User: The target is a RidA family protein from an unclassified Streptomyces: MTAEITRINPDQLHPTPGYHHITVVEAGRTAFLAGQCPLDRSGALVGHGDLDAQIDQVAANALAALSTVGAQPDQVVRSVIYVVSRDAAILGAAWQRLTHSAIGPAFTTASTLLGIAQLGFPGQLIEGDLTAALPT

The starting design is an 84-residue minibinder: GFDILALLVRRGDELFQATGTATRIDDDLWRLDLTRPDGERVEAEARIDADILERDAAVAEVTITLDGEELTANIALVRSPDDD

In silico complex, binder last:
């Protein structure tokens, strides 16, 4: 399967660094993943004060969630990345680390990157919110 | 060693999914002890760069040998708790 997702960057919109302005999904099932947090299996935060370690754990958790429903990263059709920071350079570094990882195809879709004041778990610096398209 | 939170690979028209553990055999060569969603146990080998393994968690694209076939897989690894 796989011919059911179309990614479009219209010429009249700005060039994008890896993501697409528009992702169109044909009929099928949609998997809405809960926001993936940098917690281990016991629910403990991994990488206190260490954004890179938290990114790595979120990416691993995201791949595990995708795998559970039989989705590869390139079947992600919407992504939102939340980073606890007011510094655009830190947001950019987080984006680069995710897009250069093996889960990087998940971020070729319609994507949003946000700097925010706080996430839900104490010490949490990043969260990834992914939606995947599955065949019927 | 490492726990495998997810391993994903396309085999022909099918998607192979598994969880499991990774144990070092030599340098960058690792044995993968995989469990499929139906409980089937499968062994594979993978080449995993040492710099990926210096982290507590990593996602990587790796070449695995599964049933004598070389495949490209996406793998999510987390360092196993010390449980000796």
């Amino acid at each position: 399967m796989t011919a059911e997702i179309t990614r479009i960057n219209p010429d009249q919109l700005h060039p994008t660094p890896g993501y697409h302005h528009i992702t169109v999904v044909e009929a099928g099932r949609t998997a809405f993943l809960a926001g993936q947090c940098p917690l281990d299996r016991s629910g403990a935060l991994v990488g206190h004060g260490d954004l890179d370690a938290q990114i790595d754990q979120v990416a691993a958790n995201a791949l595990a969630a995708l795998s559970t429903v039989g989705a590869q990263p390139d079947q992600v059709v919407r992504s939102v990345i939340y980073v606890v920071s007011r510094d655009a350079a830190i947001l950019g570094a987080a984006w680069q680390r995710l897009t250069h990882s093996a889960i990087g195809p998940a971020f070729t879709t319609a994507s949003t990157l946000l700097g925010i004041a706080q996430l839900g778990f104490p010490g949490q610096l990043i969260e990834g919110d992914l939606t995947a398209a599955l065949p019927t | 060693g490492f726990d495998i939170l997810a391993l994903l690979v396309r085999r022909g028209d099918e998607l192979f999914q598994a969880t499991g553990t990774a144990t070092r055999i030599d340098d960058d060569l690792w044995r993968l002890d995989l469990t499929r969603p139906d409980g089937e146990r499968v062994e594979a080998e993978a080449r995993i760069d040492a710099d990926i393994l210096e982290r507590d968690a990593a996602v990587a694209e790796v070449t695995i040998t599964l049933d004598g076939e070389e495949l490209t897989a996406n793998i999510a690894l987390v360092r196993s708790p010390d449980d000796d």

How does it sit?

Advisor: It lays its strands across the target's helices. Binder Leu5, Ala6, Leu8, Val59 and Ala76 cover a largely nonpolar patch around target Ala60, Leu63 and Ala64. At the edges, binder Leu15 and Gln17 reach the stretch from target Ser67 to Gln72, and binder Ala57 rests on target Asp56 and Gln57. All structures and binding changes here are computed predictions, not observations.

User: The first candidate changes binder Ala58 to Glu, Val59 to Leu and Asn74 to His. Val59 sits against target Ala59, Ala60, Ala102 and Ile103, while Ala58 grazes target Ala60 and Asn74 grazes target Leu63, Pro73 and Ala102. Stronger binder, weaker binder, or no change?

Advisor: Much weaker, by prediction, with no reliable placement on the target. Leucine may crowd the space valine fills, but the three substitutions share the result.

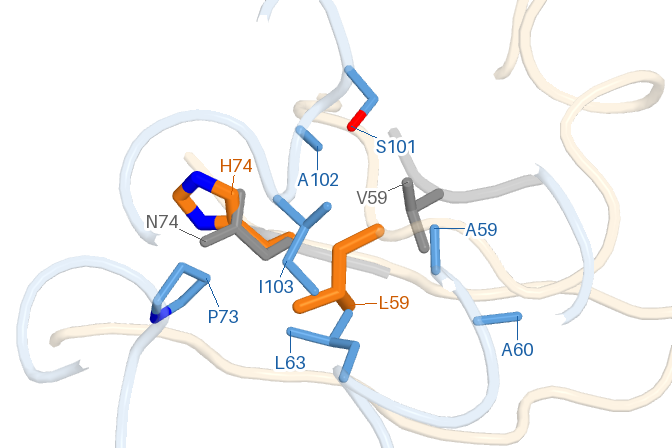
Val59 to Leu and Asn74 to His, overlaid on the starting pose near target Ala60, Leu63 and Ala102, with old side chains gray, new ones orange and target residues blue. Throughout, dashed lines are the polar contacts of just the one model drawn; the text goes by what most predictions agree on, which may be fewer bonds.

User: Binder Leu5 lies on target Ala60, and Leu8 on target Leu63 and Ser67. Do Leu5 to Glu, Leu8 to Tyr and Val59 to Leu together improve or spoil binding?

Advisor: They are predicted to spoil it badly, leaving the pose uncertain. Putting a charge on a nonpolar patch could be costly, as could the added bulk.

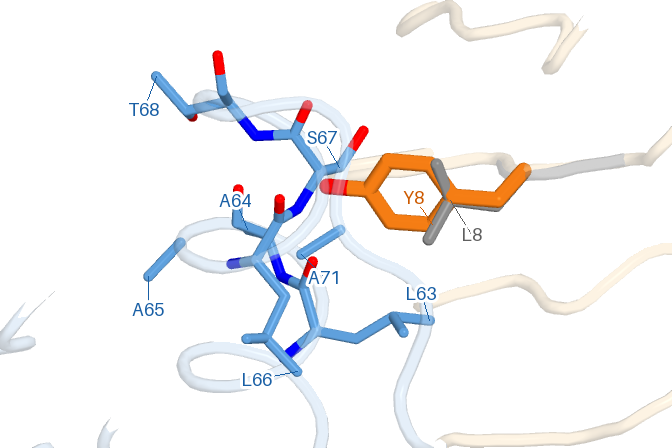
Leu8 to Tyr, overlaid on the starting pose near target Leu63 and Ser67.

User: True or false: Leu8 to Tyr alone, at that strand 1 contact with target Leu63 and Ser67, impairs recognition.

Advisor: True, as modelled, though less severely than the triple substitution. No dependable pose emerges. The aromatic ring may be too large to lie against this helix.

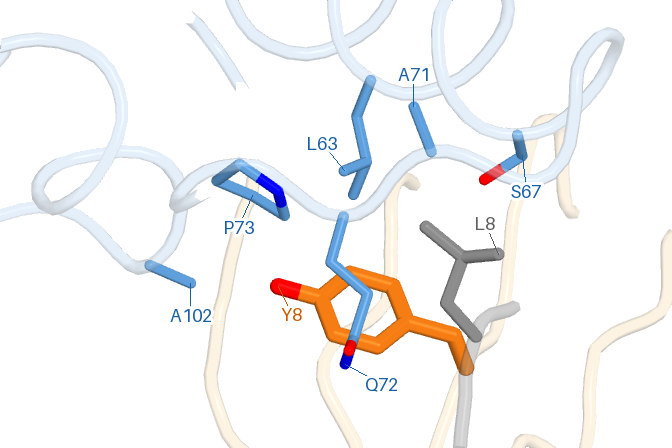
Leu8 to Tyr beside target Leu63, Ser67 and Gln72.

User: Binder Ala57, on strand 5, touches target Asp56 and Gln57. Will Ala57 to Arg let it engage more strongly?

Advisor: No, less strongly in the prediction, and without a clear docking position. Arginine could in principle pair with the aspartate, but there is probably too little room.

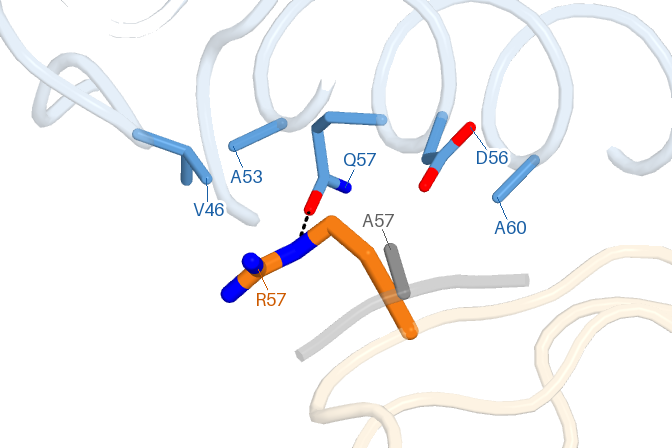
Ala57 to Arg beside target Asp56 and Gln57.

User: Is Val59 to Pro deleterious, where the binder's valine meets target Ala59, Ala60, Ala102 and Ile103?

Advisor: Yes, it is predicted to be, and the pose becomes doubtful. Proline lacks valine's branched shape and the backbone NH that pairs strands, so both packing and sheet may suffer.

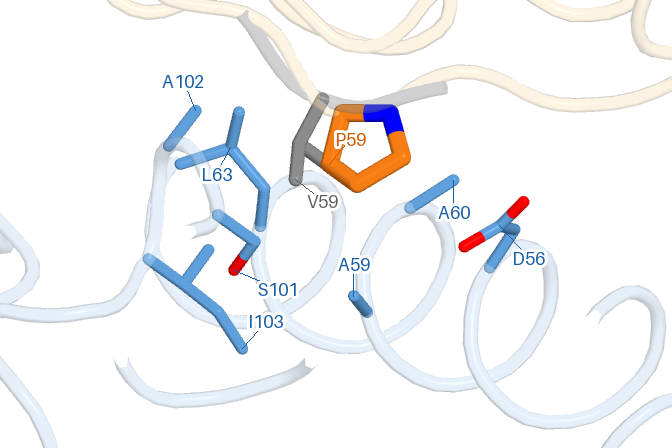
Val59 to Pro among target Ala59, Ala60, Ala102 and Ile103.

User: Binder Ala6, on strand 1, rests on target Leu63 and Ala64. Where does Ala6 to Asn fall: stronger, weaker or unchanged?

Advisor: The computed binding is far weaker, with no trustworthy pose. A larger, polar side chain presumably fits poorly in this close nonpolar contact.

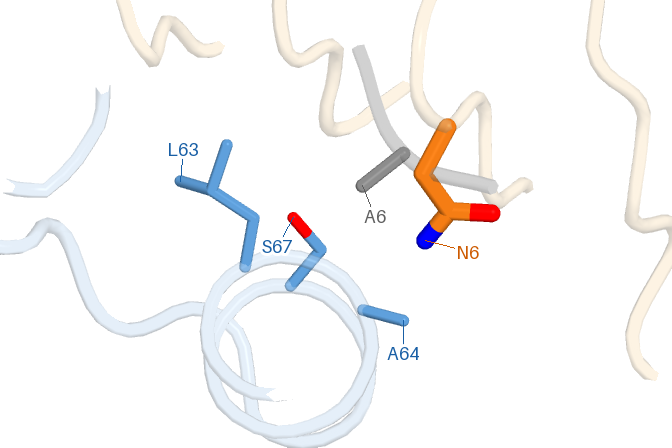
Ala6 to Asn facing target Leu63 and Ala64.

User: At that same contact with target Leu63 and Ala64, does Ala6 to Ile help or hurt?

Advisor: It is expected to hurt greatly, again with no settled placement. Since polar and nonpolar replacements both fail, size is the likely problem.

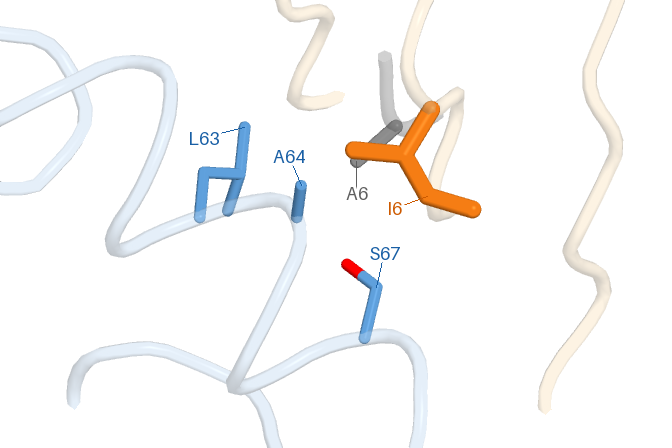
Ala6 to Ile facing target Leu63 and Ala64.

User: True or false: Leu8 to Gln, replacing the leucine against target Leu63 and Ser67, impairs recognition.

Advisor: False; predicted recognition improves, and this candidate becomes the incumbent. Gln8 hydrogen bonds to target Ser67 and the backbone of Ala71, and lies against Ser67 and Gln72. Binder Arg10 gains a hydrogen bond to target Gln72, and binder Gln17 settles against Ser67. This polar edge seems to suit a slim, flexible amide better than leucine or bulky tyrosine.

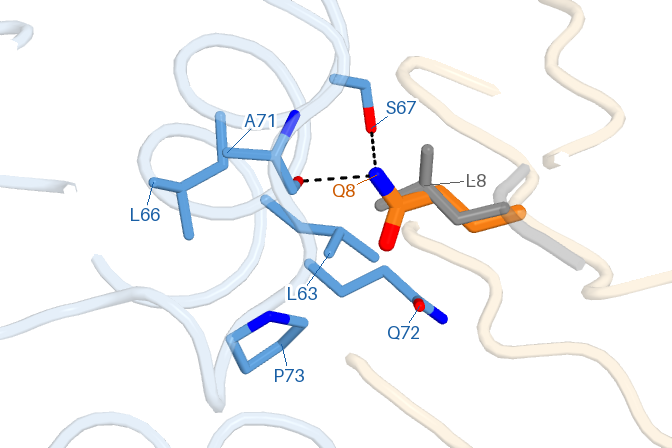
Leu8 to Gln beside target Ser67, Ala71 and Gln72.

User: Binder Arg55, in a loop, is near the like-charged target Arg97. Val59 contacts target Ala59, Ala60 and Ala102, and Ala76 contacts target Ala60 and Leu63. Will Arg55 to Tyr, Val59 to Ile and Ala76 to Leu strengthen engagement?

Advisor: No, predicted engagement is far weaker than the incumbent's, and the pose is unresolved. Enlarging two central side chains may outweigh any relief of charge repulsion, though their effects cannot be separated.

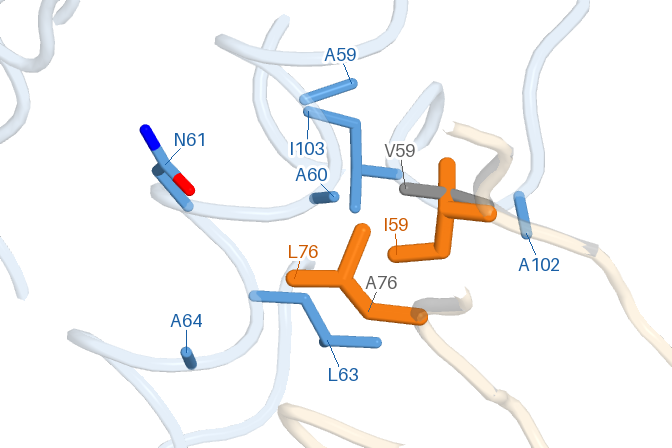
Val59 to Ile and Ala76 to Leu, overlaid on the incumbent's pose near target Ala60 and Leu63.

User: Binder Asn74, on strand 6, only brushes target Leu63, Pro73 and Ala102. Is Asn74 to Leu deleterious?

Advisor: No, it is predicted to be advantageous and is carried forward. Leu74 nestles against all three, probably because a hydrophobic side chain matches this nonpolar hollow. Binder Val59 gains contact with target Leu63 and Ile103, while Gln8 loses its packing against target Ser67.

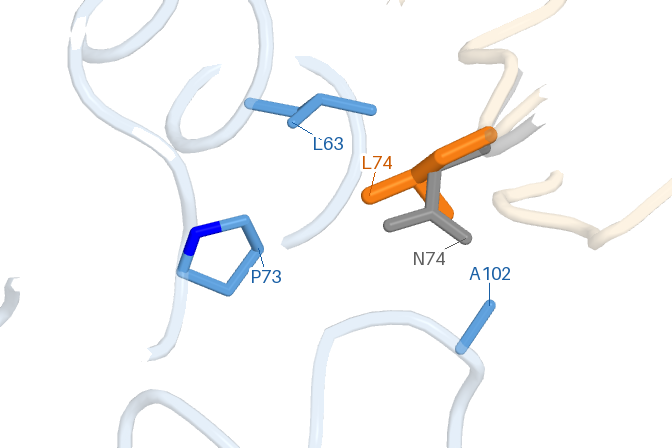
Asn74 to Leu among target Leu63, Pro73 and Ala102.

User: Binder Gln8 hydrogen bonds to target Ser67 and the Ala71 backbone, and touches Gln72. Is Gln8 to His stronger, weaker or no different?

Advisor: Weaker, as modelled, so glutamine stays. His8 hydrogen bonds to target Ser67 and Gln72 and leans on Ser67, but the Ala71 bond is gone. Binder Leu5 picks up target Ala64, and binder Gln17 loses its packing on Ser67. The rigid ring perhaps cannot reach the backbone as glutamine does.

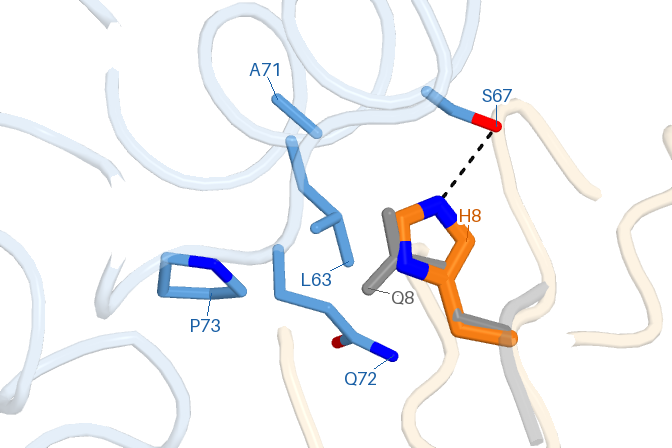
Gln8 to His beside target Ser67, Ala71 and Gln72.

User: Binder Glu61, on strand 5, skims target Ala102. Does Glu61 to Asp improve or spoil binding?

Advisor: It seems to do neither in the prediction, and the incumbent stands. Aspartate keeps the charge and the marginal contact, so there is presumably little to lose or gain.

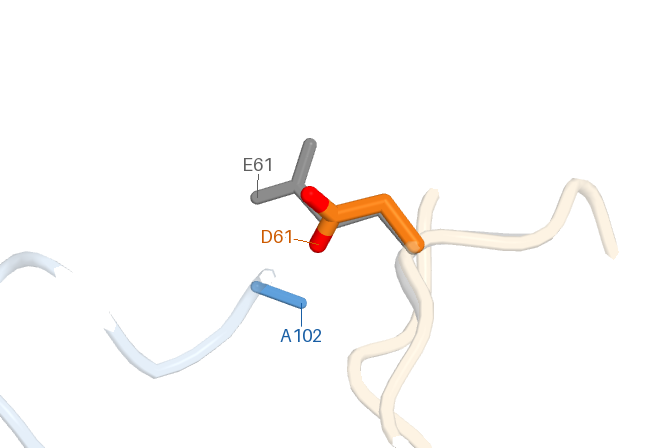
Glu61 to Asp near target Ala102.

User: Binder Ile75, on strand 6, has only a glancing contact with target Leu63. True or false: Ile75 to Glu impairs recognition.

Advisor: True, and severely so by prediction, with no credible pose. That faint contact does not explain it. Strand side chains alternate direction, so Ile75 may face the binder's core, where a charge would unsettle the fold.

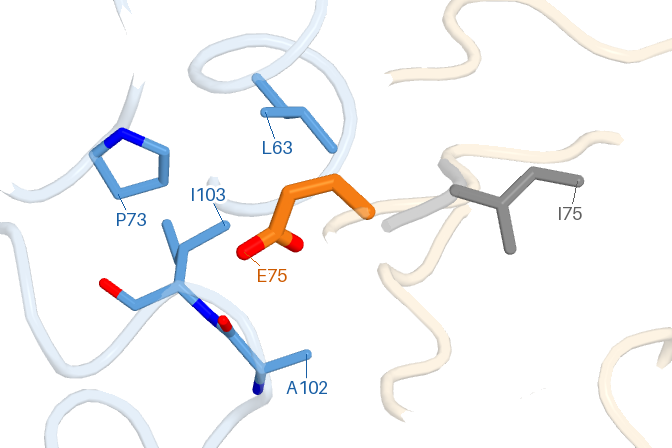
Ile75 to Glu, overlaid on the incumbent's pose near target Leu63 and Pro73.

User: Binder Gln17, on strand 2, lies against target Ser67 and hydrogen bonds to its backbone. Will Gln17 to Leu give stronger engagement?

Advisor: Yes, predicted engagement is stronger, making this the incumbent. Leu17 gives up the hydrogen bond and only grazes target Ser67 and Gly70, so the contacts do not account for the gain.

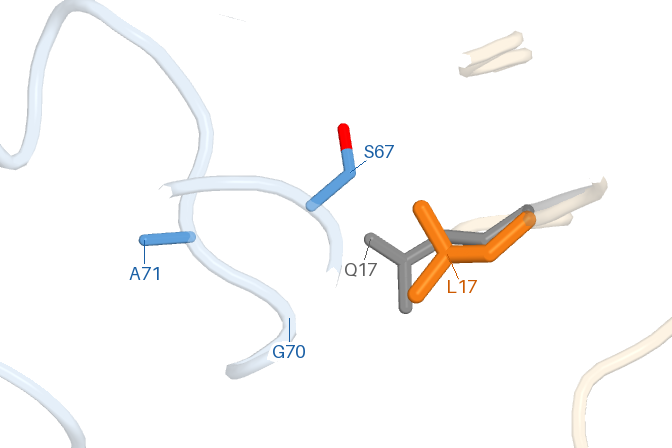
Gln17 to Leu near target Ser67 and Gly70.

User: Binder Arg55 now forms a salt bridge with target Asp56, while still near Arg97. Leu74 sits among target Leu63, Pro73 and Ala102, and Ile75 brushes Leu63. Are Arg55 to Asp, Leu74 to Lys and Ile75 to Val deleterious together?

Advisor: Yes, the predicted loss is large. Asp55 trades the salt bridge for a like charge beside target Asp56. Lys74 keeps target Pro73 and hydrogen bonds to the Ala102 backbone but loses Leu63, and binder Val59 loses target Leu63 and Ile103. Val75 still just brushes Leu63. Repulsion and poorer nonpolar packing may both contribute.

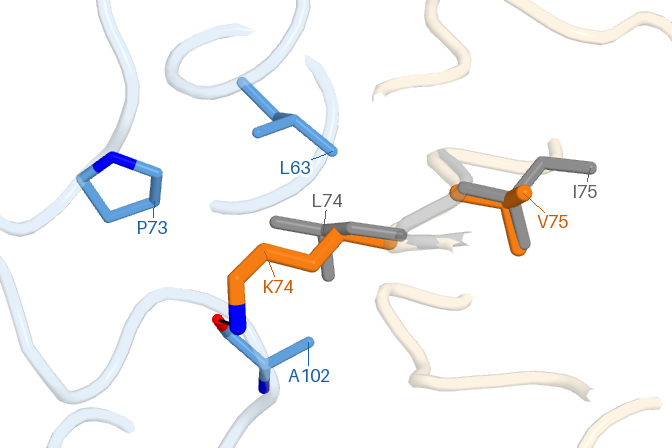
Leu74 to Lys and Ile75 to Val near target Leu63, Pro73 and Ala102.

User: Binder Val42, on strand 4, has no consistent contact with the target. Is Val42 to Ala stronger, weaker or unchanged?

Advisor: Computed binding is about the same, so valine is retained. Alanine makes no lasting contact either, which probably explains the indifference.

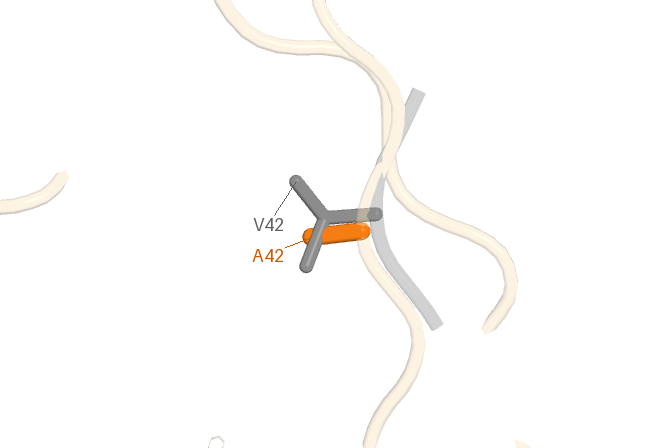
Val42 to Ala, with no target residue close enough to draw.

User: Binder Ile52, in helix 1, makes no regular target contact. The binder's loop residue Asp56 grazes target Val46, and Glu61 grazes target Ala102. Do Ile52 to Val, Asp56 to Val and Glu61 to Lys improve or spoil binding?

Advisor: They are predicted to improve it, and all three enter the incumbent. Val56 now packs against target Val46, while Val52 stays off the interface and Lys61 only skims Ala102. The valine pairing is a plausible cause, but no candidate isolates it.

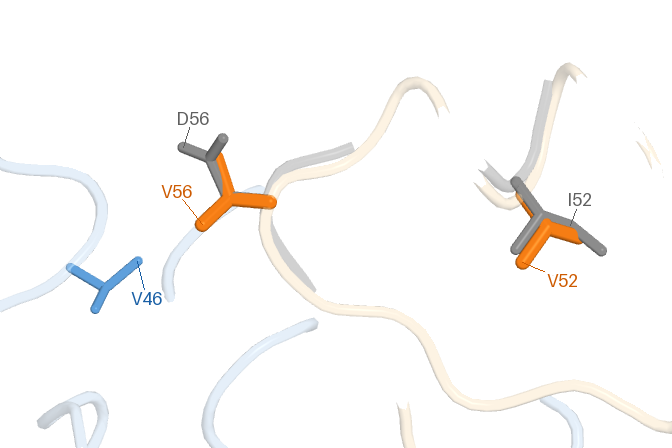
Asp56 to Val and Ile52 to Val, with target Val46.

User: Binder Val56 touches target Val46, Ala57 touches target Asp56 and Gln57, and Ala76 touches target Ala60 and Leu63. True or false: Val56 to Lys, Ala57 to Leu and Ala76 to His together impair recognition.

Advisor: True; modelled recognition drops sharply, and no convincing pose remains. Bulk at the two alanine sites and charge at a nonpolar contact are all possible causes.

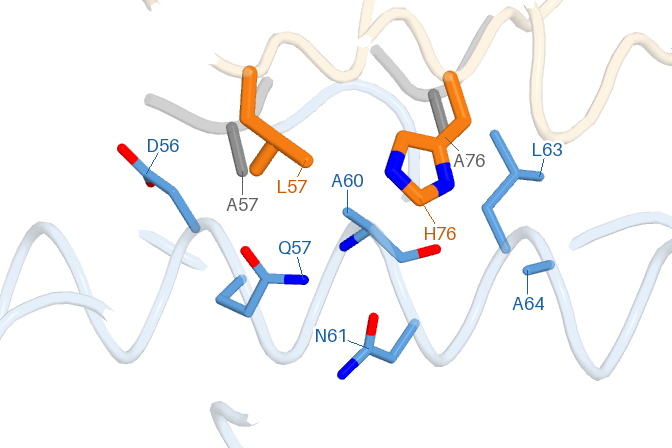
Ala76 to His and Ala57 to Leu near target Asp56, Gln57, Ala60 and Leu63.

User: Which design comes out best overall?

Advisor: The one combining Leu8 to Gln, Gln17 to Leu, Ile52 to Val, Asp56 to Val, Glu61 to Lys and Asn74 to Leu. It is predicted to bind far better than the start, with a confidently modelled interface.

Its sequence is: GFDILALQVRRGDELFLATGTATRIDDDLWRLDLTRPDGERVEAEARIDADVLERVAAVAKVTITLDGEELTALIALVRSPDDD

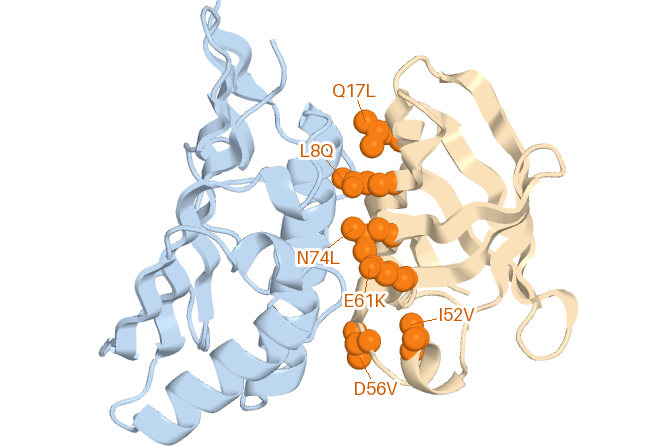
The final complex, with the target pale blue, the binder pale orange and side chains that differ from the start as orange spheres.

User: What does this target want from a binder?

Advisor: The predictions favor a close nonpolar fit around target Ala60 and Leu63, carried by binder Leu5, Ala6, Val59 and Ala76, with Leu74 filling the hollow beside target Pro73 and Ala102. Binder Ala6 and Ala57 appear to need small side chains. Keeping Ala76 and Val59 is also favored, although their larger replacements appear only in combinations.

At the polar edge, they favor Gln8 bonding to target Ser67 and the Ala71 backbone, with binder Arg10 reaching target Gln72. On the other side, binder Arg55 pairs with target Asp56, and binder Val56 covers target Val46. Leucine is preferred at binder position 17, for reasons the contacts leave open.

They argue against extra bulk at the close contacts, rings at binder position 8, proline at 59, an acid at 75 and, less certainly, charges on the nonpolar patch.